# Mutating a minibinder against a TerB family protein

The target is a TerB family tellurite resistance protein from Paracoccaceae, and the sequence here may be a single domain of it.

Target sequence: MFERLASIFTDIPRERAAPDGREAFAAVLMRAASADGQVEGTEHAMVAELIARRFGMTLAEASELAESGAALAERASDLVSLTRVIKDTVPYEERIGVIEAVWEVIYADGVRCDAEAALVRKLCGLLYVEDRDAGLARQRVTQRLDET

The site is mostly helical and rich in acidic side chains. It centres on the target's Gln38 to Glu49, flanked by Thr58 to Glu67 and a loop around Asp109. The binder has 69 residues and meets this surface with its first two helices.

Starting design: SEREREDADFRAVMQKFLDFILRQARARGESRATLRRKLRRHRRVVARLARGRGGLERLLAAIDAAIDQ

Predicted complex (target, then binder):
Amino acid sequence: MFERLASIFTDIPRERAAPDGREAFAAVLMRAASADGQVEGTEHAMVAELIARRFGMTLAEASELAESGAALAERASDLVSLTRVIKDTVPYEERIGVIEAVWEVIYADGVRCDAEAALVRKLCGLLYVEDRDAGLARQRVTQRLDET
Amino acid sequence: SEREREDADFRAVMQKFLDFILRQARARGESRATLRRKLRRHRRVVARLARGRGGLERLLAAIDAAIDQ
């Protein structure tokens, strides 16, 4: 029992991103996937697959990070604390990538919906991503998903 | 093979989240209409995420069976 608590506080090296940055990223994706504030199994699946692709980890590892992100998203009262970690640790061009990933989650079930534009605009403001770059990120996502 | 292992891992994770949807529906007392909507969405998302992976017939059948209950 006590060894589990000690392992949580152990300084374990992580690849590429800062430890808090990856969890905060997953939390933002979980919040974006949850239109009514509740996170469902489908949202976990979407976020896990996206994380696995973007971070190059196994789907099992990505599933664990998505669950950790969901728990963090439930504790957070708003986006400010989540996005502060990302803004402080992630370079501008990679923050554009965060916005693109949010659009990928929003559109992951193949249904395009403009109702989430207000959420993305709020994220852009908090992450200091310019409207132009956010619009281009959205276009890249919808073009990958578009049917003729 | 590694491809077969990756496909099995995909199926296992997607089954895990199907089971989660079903457990939440029971715990929250969700209506059949609400549960069917979530299951149809899950089915659509699984198919899209599969990216041509094989071996999904059993998983998709399980989702369809849950929809029909």
């Amino acid at each position: 029992m006590f060894e589990r608590l000690a392992s949580i506080f152990t300084d374990i090296p992580r690849e590429r991103a800062a430890p808090d940055g990856r969890e905060a990223f997953a939390a933002v994706l979980m919040r974006a996937a949850s239109a009514d504030g509740q996170v469902e199994g489908t949202e976990h699946a979407m976020v896990a697959e996206l994380i696995a692709r973007r971070f190059g980890m196994t789907l099992a590892e990505a599933s664990e990070l998505a669950e950790s992100g969901a728990a963090l998203a439930e504790r957070a009262s708003d986006l400010v604390s989540l996005t502060r970690v990302i803004k402080d640790t992630v370079p501008y061009e990679e923050r554009i990538g965060v916005i693109e990933a949010v659009w990928e989650v929003i559109y992951a079930d193949g249904v395009r919906c403009d109702a989430e534009a207000a959420l993305v605009r709020k994220l852009c403001g908090l992450l200091y991503v310019e409207d132009r770059d956010a619009g281009l990120a959205r276009q890249r996502v919808t073009q990958r998903l578009d049917e003729t | 093979s590694e491809r077969e292992r990756e496909d099995a891992d995909f199926r296992a994770v997607m089954q895990k989240f199907l089971d989660f949807i079903l457990r939440q529906a029971r715990a929250r007392g969700e209506s059949r209409a609400t549960l069917r909507r979530k299951l149809r969405r899950h089915r659509r998302v699984v198919a899209r995420l599969a990216r041509g992976r094989g071996g999904l017939e059993r998983l998709l059948a399980a989702i369809d069976a849950a929809i029909d209950q």

All structures and changes in binding described here are computed, and none has been measured. Each variant is made from the best design so far, which I call the baseline.

## R44M and R51G

Against the target, R44M with R51G makes for a worse predicted binder. The binder's Arg44, on helix 2, forms a salt bridge with target Asp109, while its loop residue Arg51 only grazes target Glu49. The variant cannot be placed reliably. Losing positive charge beside an acidic surface may hurt, but the two mutations cannot be separated here.

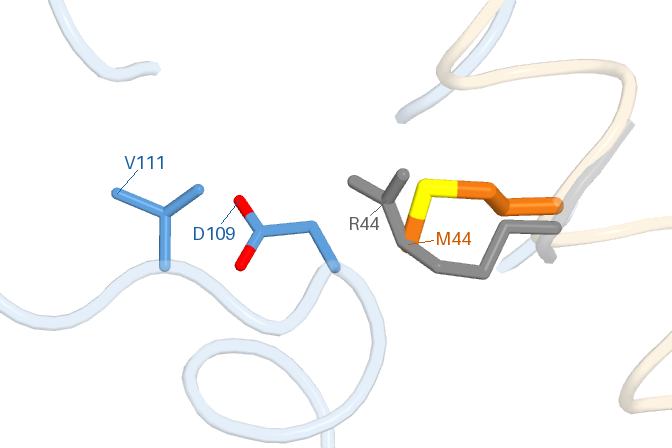
R44M near target Asp109 and Val111, with the old side chain in gray, the new one in orange and target residues in blue. In every panel, a dashed line is a polar contact in that particular model; the discussion ignores those that don't recur across predictions.

## R28L

Per the model, R28L probably lowers affinity a great deal. Arg28, on binder helix 1, hydrogen bonds to target Gln38, which a leucine side chain cannot do. That loss is a plausible cause, though there is no trustworthy structure of the variant to check it against.

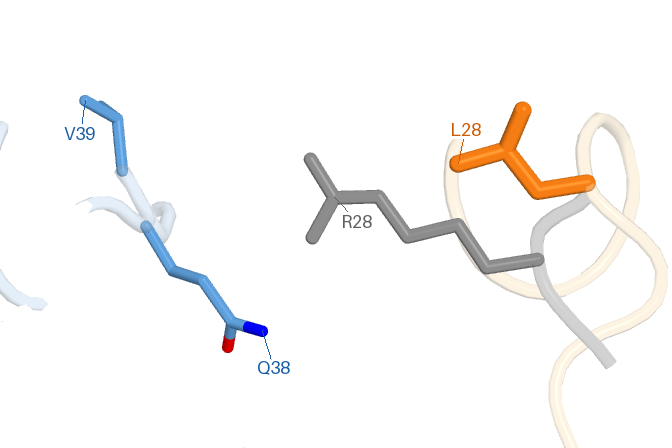
R28L beside target Gln38 and Val39.

## H42T

The binder with H42T should bind far less avidly than the baseline. His42, on binder helix 2, hydrogen bonds to target Thr42. Threonine is polar too, but it is short and branched and probably cannot fill the space the ring occupies. No convincing bound arrangement emerges.

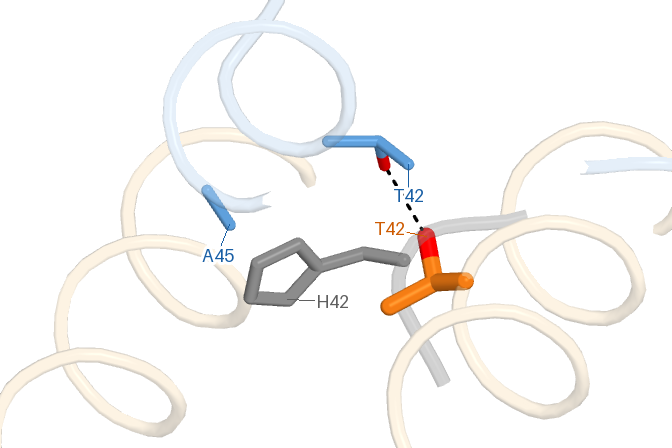
H42T with target Thr42 and Ala45.

## F17Q

According to the prediction, F17Q makes the binder worse at holding the target. Phe17, on binder helix 1, lies against target Gly41, His44 and Ala45. Glycine and alanine leave a shallow surface that a flat ring can cover. Glutamine's position is uncertain, but it presumably covers this patch less well.

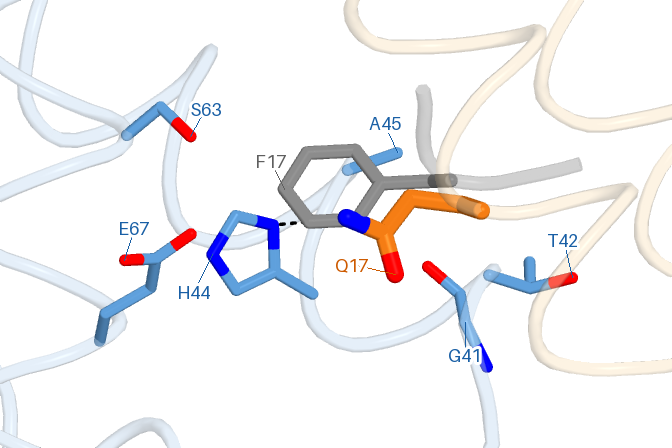
F17Q among target Gly41, His44, Ala45 and Ser63.

## R28A and R48Y

Here is the call for R28A with R48Y: predicted binding is sharply down. Alanine cannot keep binder Arg28's hydrogen bond to target Gln38, while Arg48, on binder helix 2, only brushes target Ala108 and Leu145. The new contacts are unresolved. R28L makes position 28 a suspect, although the tyrosine may contribute.

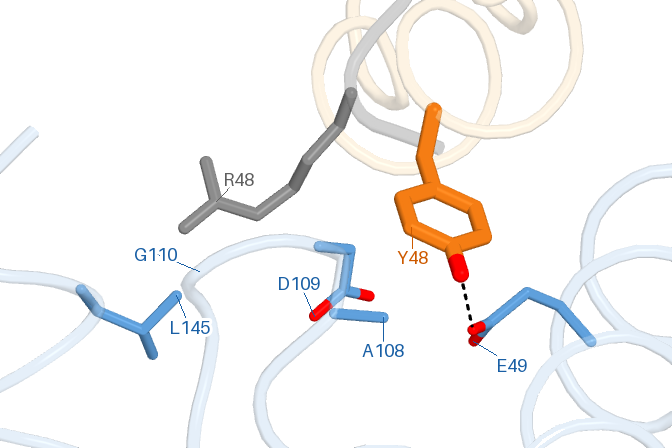
R48Y near target Ala108, Asp109 and Leu145.

## F17L

Swapping in F17L is expected to leave a much weaker binder, with no dependable placement on the target. Leucine is hydrophobic, yet it fares worse than glutamine as a replacement for the ring over target Gly41, His44 and Ala45. I infer that shape and reach matter more here than greasiness alone.

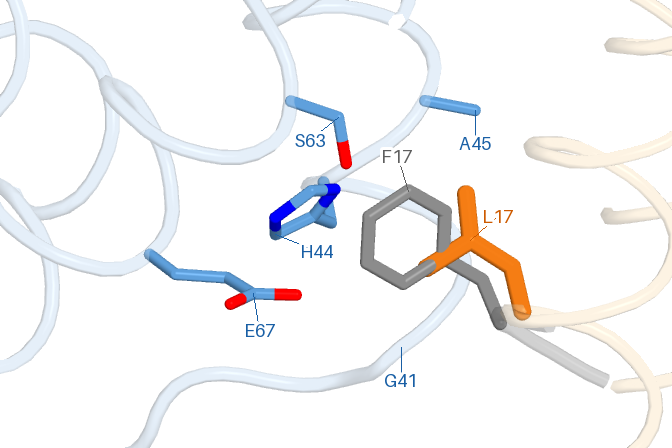
F17L facing target Gly41, His44 and Ala45.

## V45P

V45P makes for a far worse binder in the prediction. Binder Val45 rests against target Thr42 and Met46, and the model cannot settle where the proline variant sits. Proline lacks the backbone NH that a helix needs, so it probably distorts helix 2 and disturbs neighbouring contacts as well.

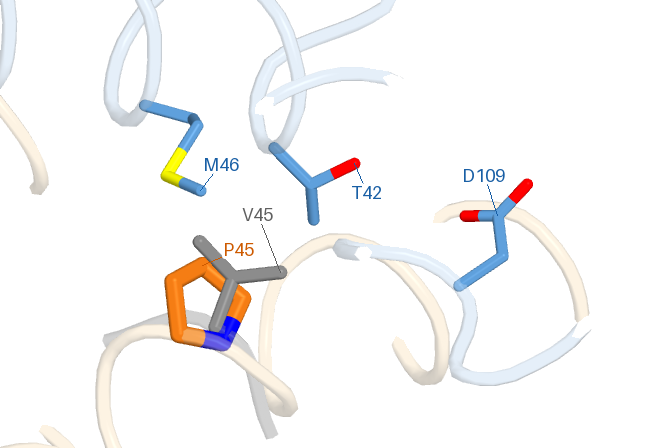
V45P beside target Thr42, Met46 and Asp109.

## R51H

Per the model, R51H probably lowers affinity. The binder's Arg51 makes only glancing contact with target Glu49, and the variant's bound geometry is unclear, so contacts explain little. Histidine is mostly neutral, and weaker long-range attraction is one possibility.

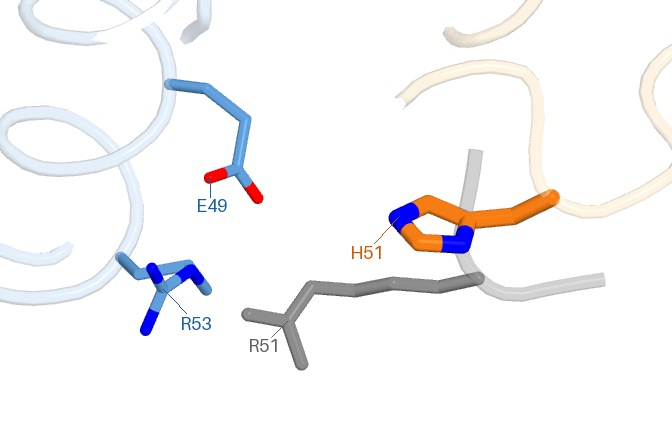
R51H near target Glu49 and Arg53.

## K16L

With K16L, the binder is predicted to bind much less avidly than the baseline. Lys16, on binder helix 1, hydrogen bonds to target Ser63 and forms a salt bridge with target Glu67. The variant gives no reliable complex, but leucine could make neither interaction, which likely accounts for the drop.

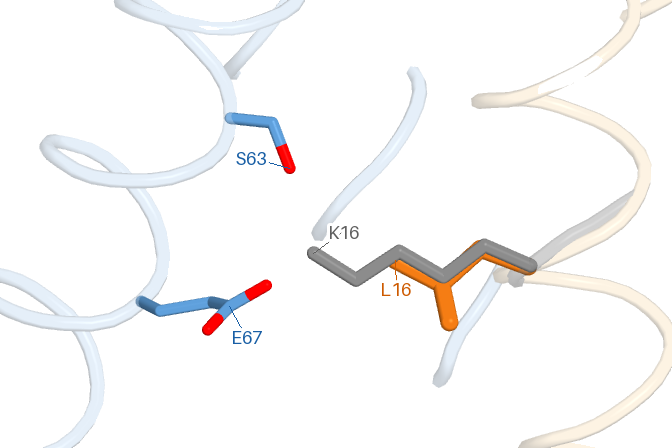
K16L laid onto the earlier design's pose, with target Ser63 and Glu67.

## H42F

According to the prediction, H42F makes the binder far better at holding the target. The histidine's hydrogen bond to target Thr42 gives way to a phenyl ring packed against target Gly41 and Thr42. Further along helix 2, binder Arg48 gains a hydrogen bond to the backbone of target Ala108, and binder Leu49 gains contact with target Ala45.

Taken with H42T, this suggests that covering the surface with a large ring is worth more here than a polar group. Phenylalanine is also easier to strip of water than histidine. This variant becomes the baseline.

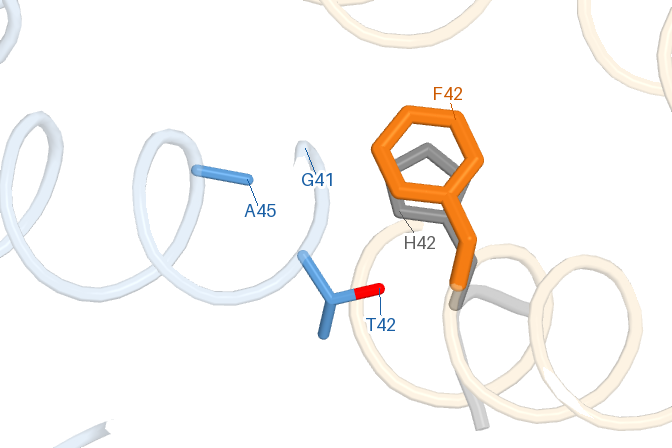
H42F with target Gly41, Thr42 and Ala45.

## D9E and Q24R

The call for D9E with Q24R is that computed binding is up. Both sit on binder helix 1, where Asp9 hardly reaches target Leu59 and Gln24 just skims target Val39 and Glu40. The new Glu9 lies against target Leu59 and Ala60 and hydrogen bonds to their backbone, while the new Arg24 hydrogen bonds to the backbone of target Val39.

Longer side chains seem to close both gaps. Target Leu59 and Ala60 begin a helix, where free backbone NH groups typically welcome a carboxylate. Neither mutation can take the credit alone, and both join the baseline.

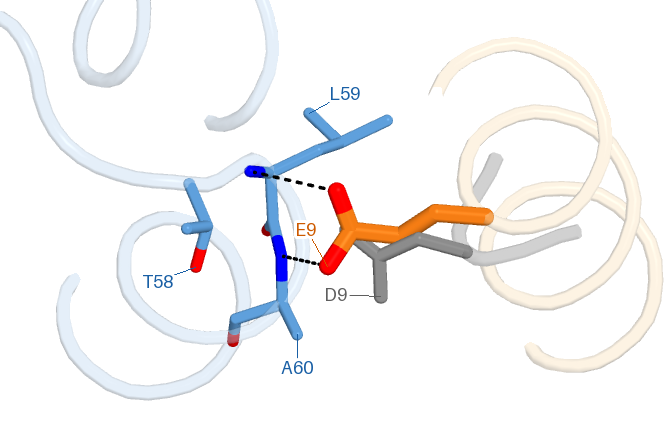
D9E beside target Thr58, Leu59 and Ala60.

## R41E and F42L

Swapping in R41E and F42L is predicted to leave a far weaker binder. Arg41, on binder helix 2, leans on target Thr42 and forms salt bridges with target Glu43 and Asp109, so glutamate would put an acid among acids. Leucine meanwhile removes the ring covering target Gly41 and Thr42. The variant has no well-defined binding mode, and either mutation could be responsible.

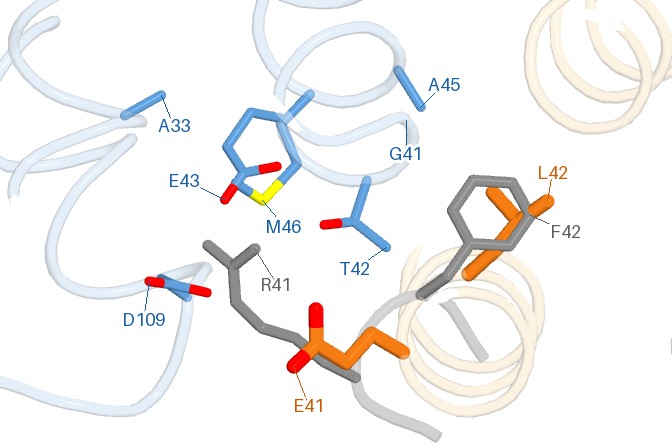
R41E and F42L with target Gly41, Thr42, Glu43 and Asp109.

## E9R

Against the target, E9R makes for a much worse modelled binder. Binder Glu9's hold on target Leu59 and Ala60 disappears, and arginine finds no lasting partner. Binder Phe17 also loses contact with target Ser63, and binder Arg51 loses a hydrogen bond to target Thr148. This fits the idea that the start of that target helix prefers a negative hydrogen bond acceptor.

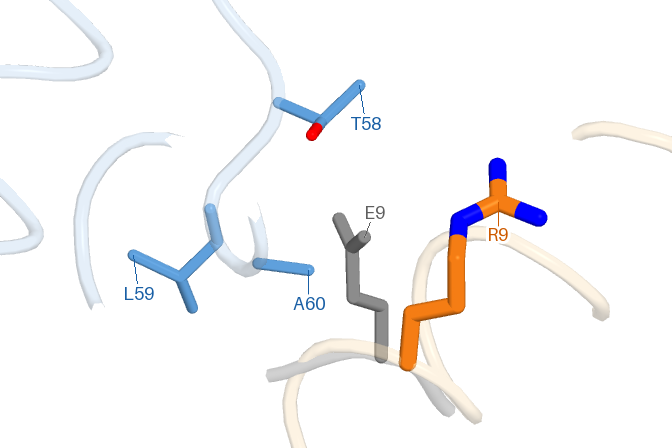
E9R near target Thr58, Leu59 and Ala60.

## R44Q

Per the model, R44Q probably leaves affinity about where it is. In this baseline, binder Arg44 hydrogen bonds to the backbone of target Asp109. Glutamine makes no persistent contact, and the bond from binder Arg51 to target Thr148 goes too. These interactions therefore look dispensable. The baseline keeps Arg44.

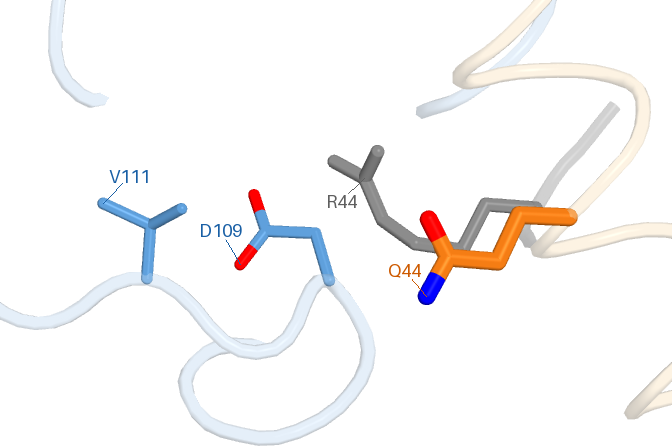
R44Q with target Asp109 and Val111.

## R41Y and R51A

The binder with R41Y and R51A is expected to bind far less avidly than the baseline. Tyrosine cannot reproduce binder Arg41's salt bridges to target Glu43 and Asp109, nor can alanine match binder Arg51's reach to target Thr148. Where the variant docks is uncertain. Since the Thr148 hydrogen bond is lost harmlessly in R44Q, I suspect position 41, though R51H shows that position 51 can matter too.

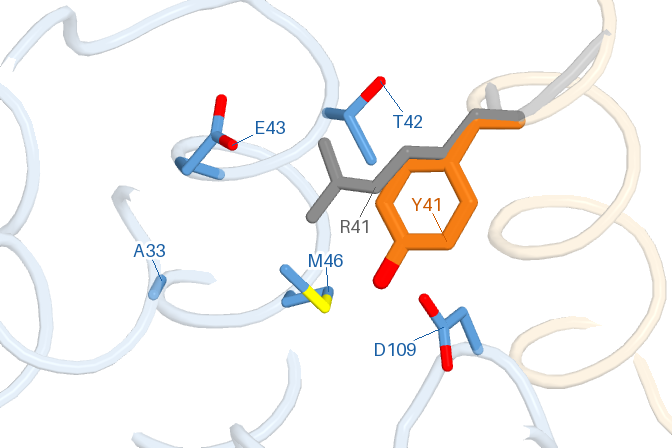
R41Y laid onto the earlier design's pose, with target Thr42, Glu43 and Asp109.

## F17Y

According to the prediction, F17Y leaves the binder about as good at holding the target. Tyrosine keeps the packing against target Gly41, His44 and Ala45, gives up Ala48, and trades packing against Ser63 for a hydrogen bond. Set beside glutamine and leucine, this points to the aromatic ring as the important feature. Phe17 stays in the baseline.

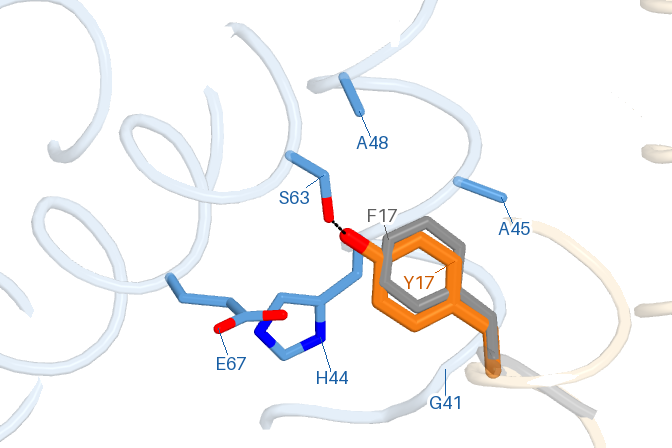
F17Y among target Gly41, His44, Ala45, Ala48 and Ser63.

## I21S

For I21S, the call is that predicted binding is up. Ile21, on binder helix 1, rests against target Gly41, whereas serine hydrogen bonds to that residue's backbone. Glycine leaves its backbone unusually accessible, so a small hydroxyl group may fit better than a bulky hydrocarbon. The mutation is carried forward.

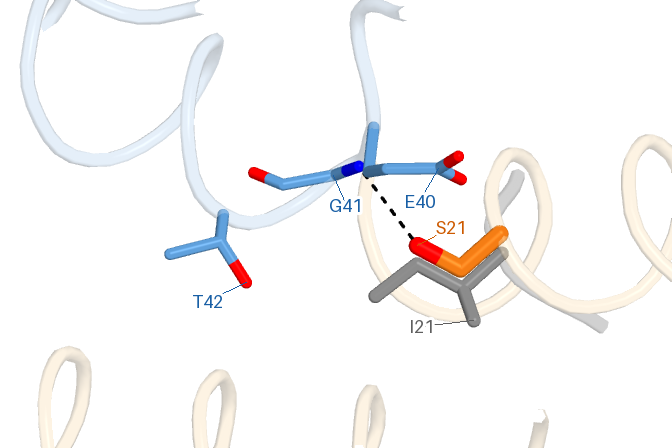
I21S beside target Glu40, Gly41 and Thr42.

## D9E, I21S, Q24R and H42F together

The best design carries these four mutations. It is predicted to bind far better than the starting design, and its interface is modelled with confidence.

Final design: SEREREDAEFRAVMQKFLDFSLRRARARGESRATLRRKLRRFRRVVARLARGRGGLERLLAAIDAAIDQ

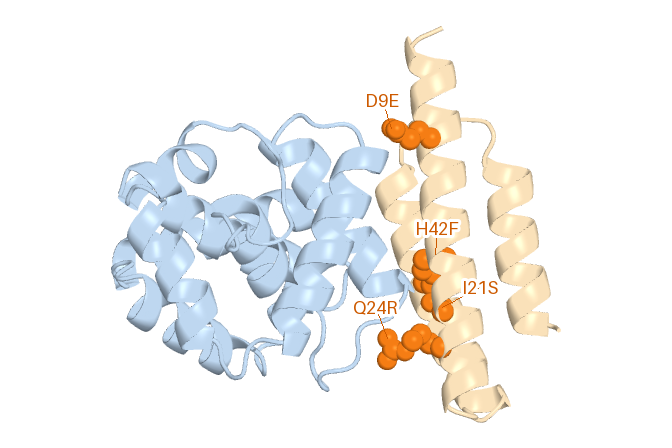
The whole final complex, with the target in pale blue, the binder in pale orange and side chains that differ from the start as orange spheres.

## What this target wants from a binder

The predictions favor aromatic rings over the target's Gly41 to Ala45 patch: phenylalanine or tyrosine at binder position 17, and phenylalanine at 42. The binder's Phe10, Val13, Met14, Phe20, Val45 and Leu49 supply the surrounding packing.

They also favor polar side chains sized to reach exposed target backbone. Binder Ser21 meets target Gly41, while binder Glu9 and Arg24, introduced together, meet target Leu59 and Ala60, and target Val39, respectively.

Positive charge is favored opposite the target's acids, notably binder Lys16 at target Glu67 and probably binder Arg41 at target Glu43 and Asp109. The binder's Arg44 tolerates glutamine. Its Arg28 and Arg51 seem worth keeping, although neither is among the final contacts. Binder Glu30 ends up close to the like-charged target Glu40, a possible liability that remains untested.

The changes to avoid, going by the predictions, are non-aromatic replacements for the binder's rings at 17 and 42, leucine at 16 or 28, arginine at 9, and proline at 45 within helix 2.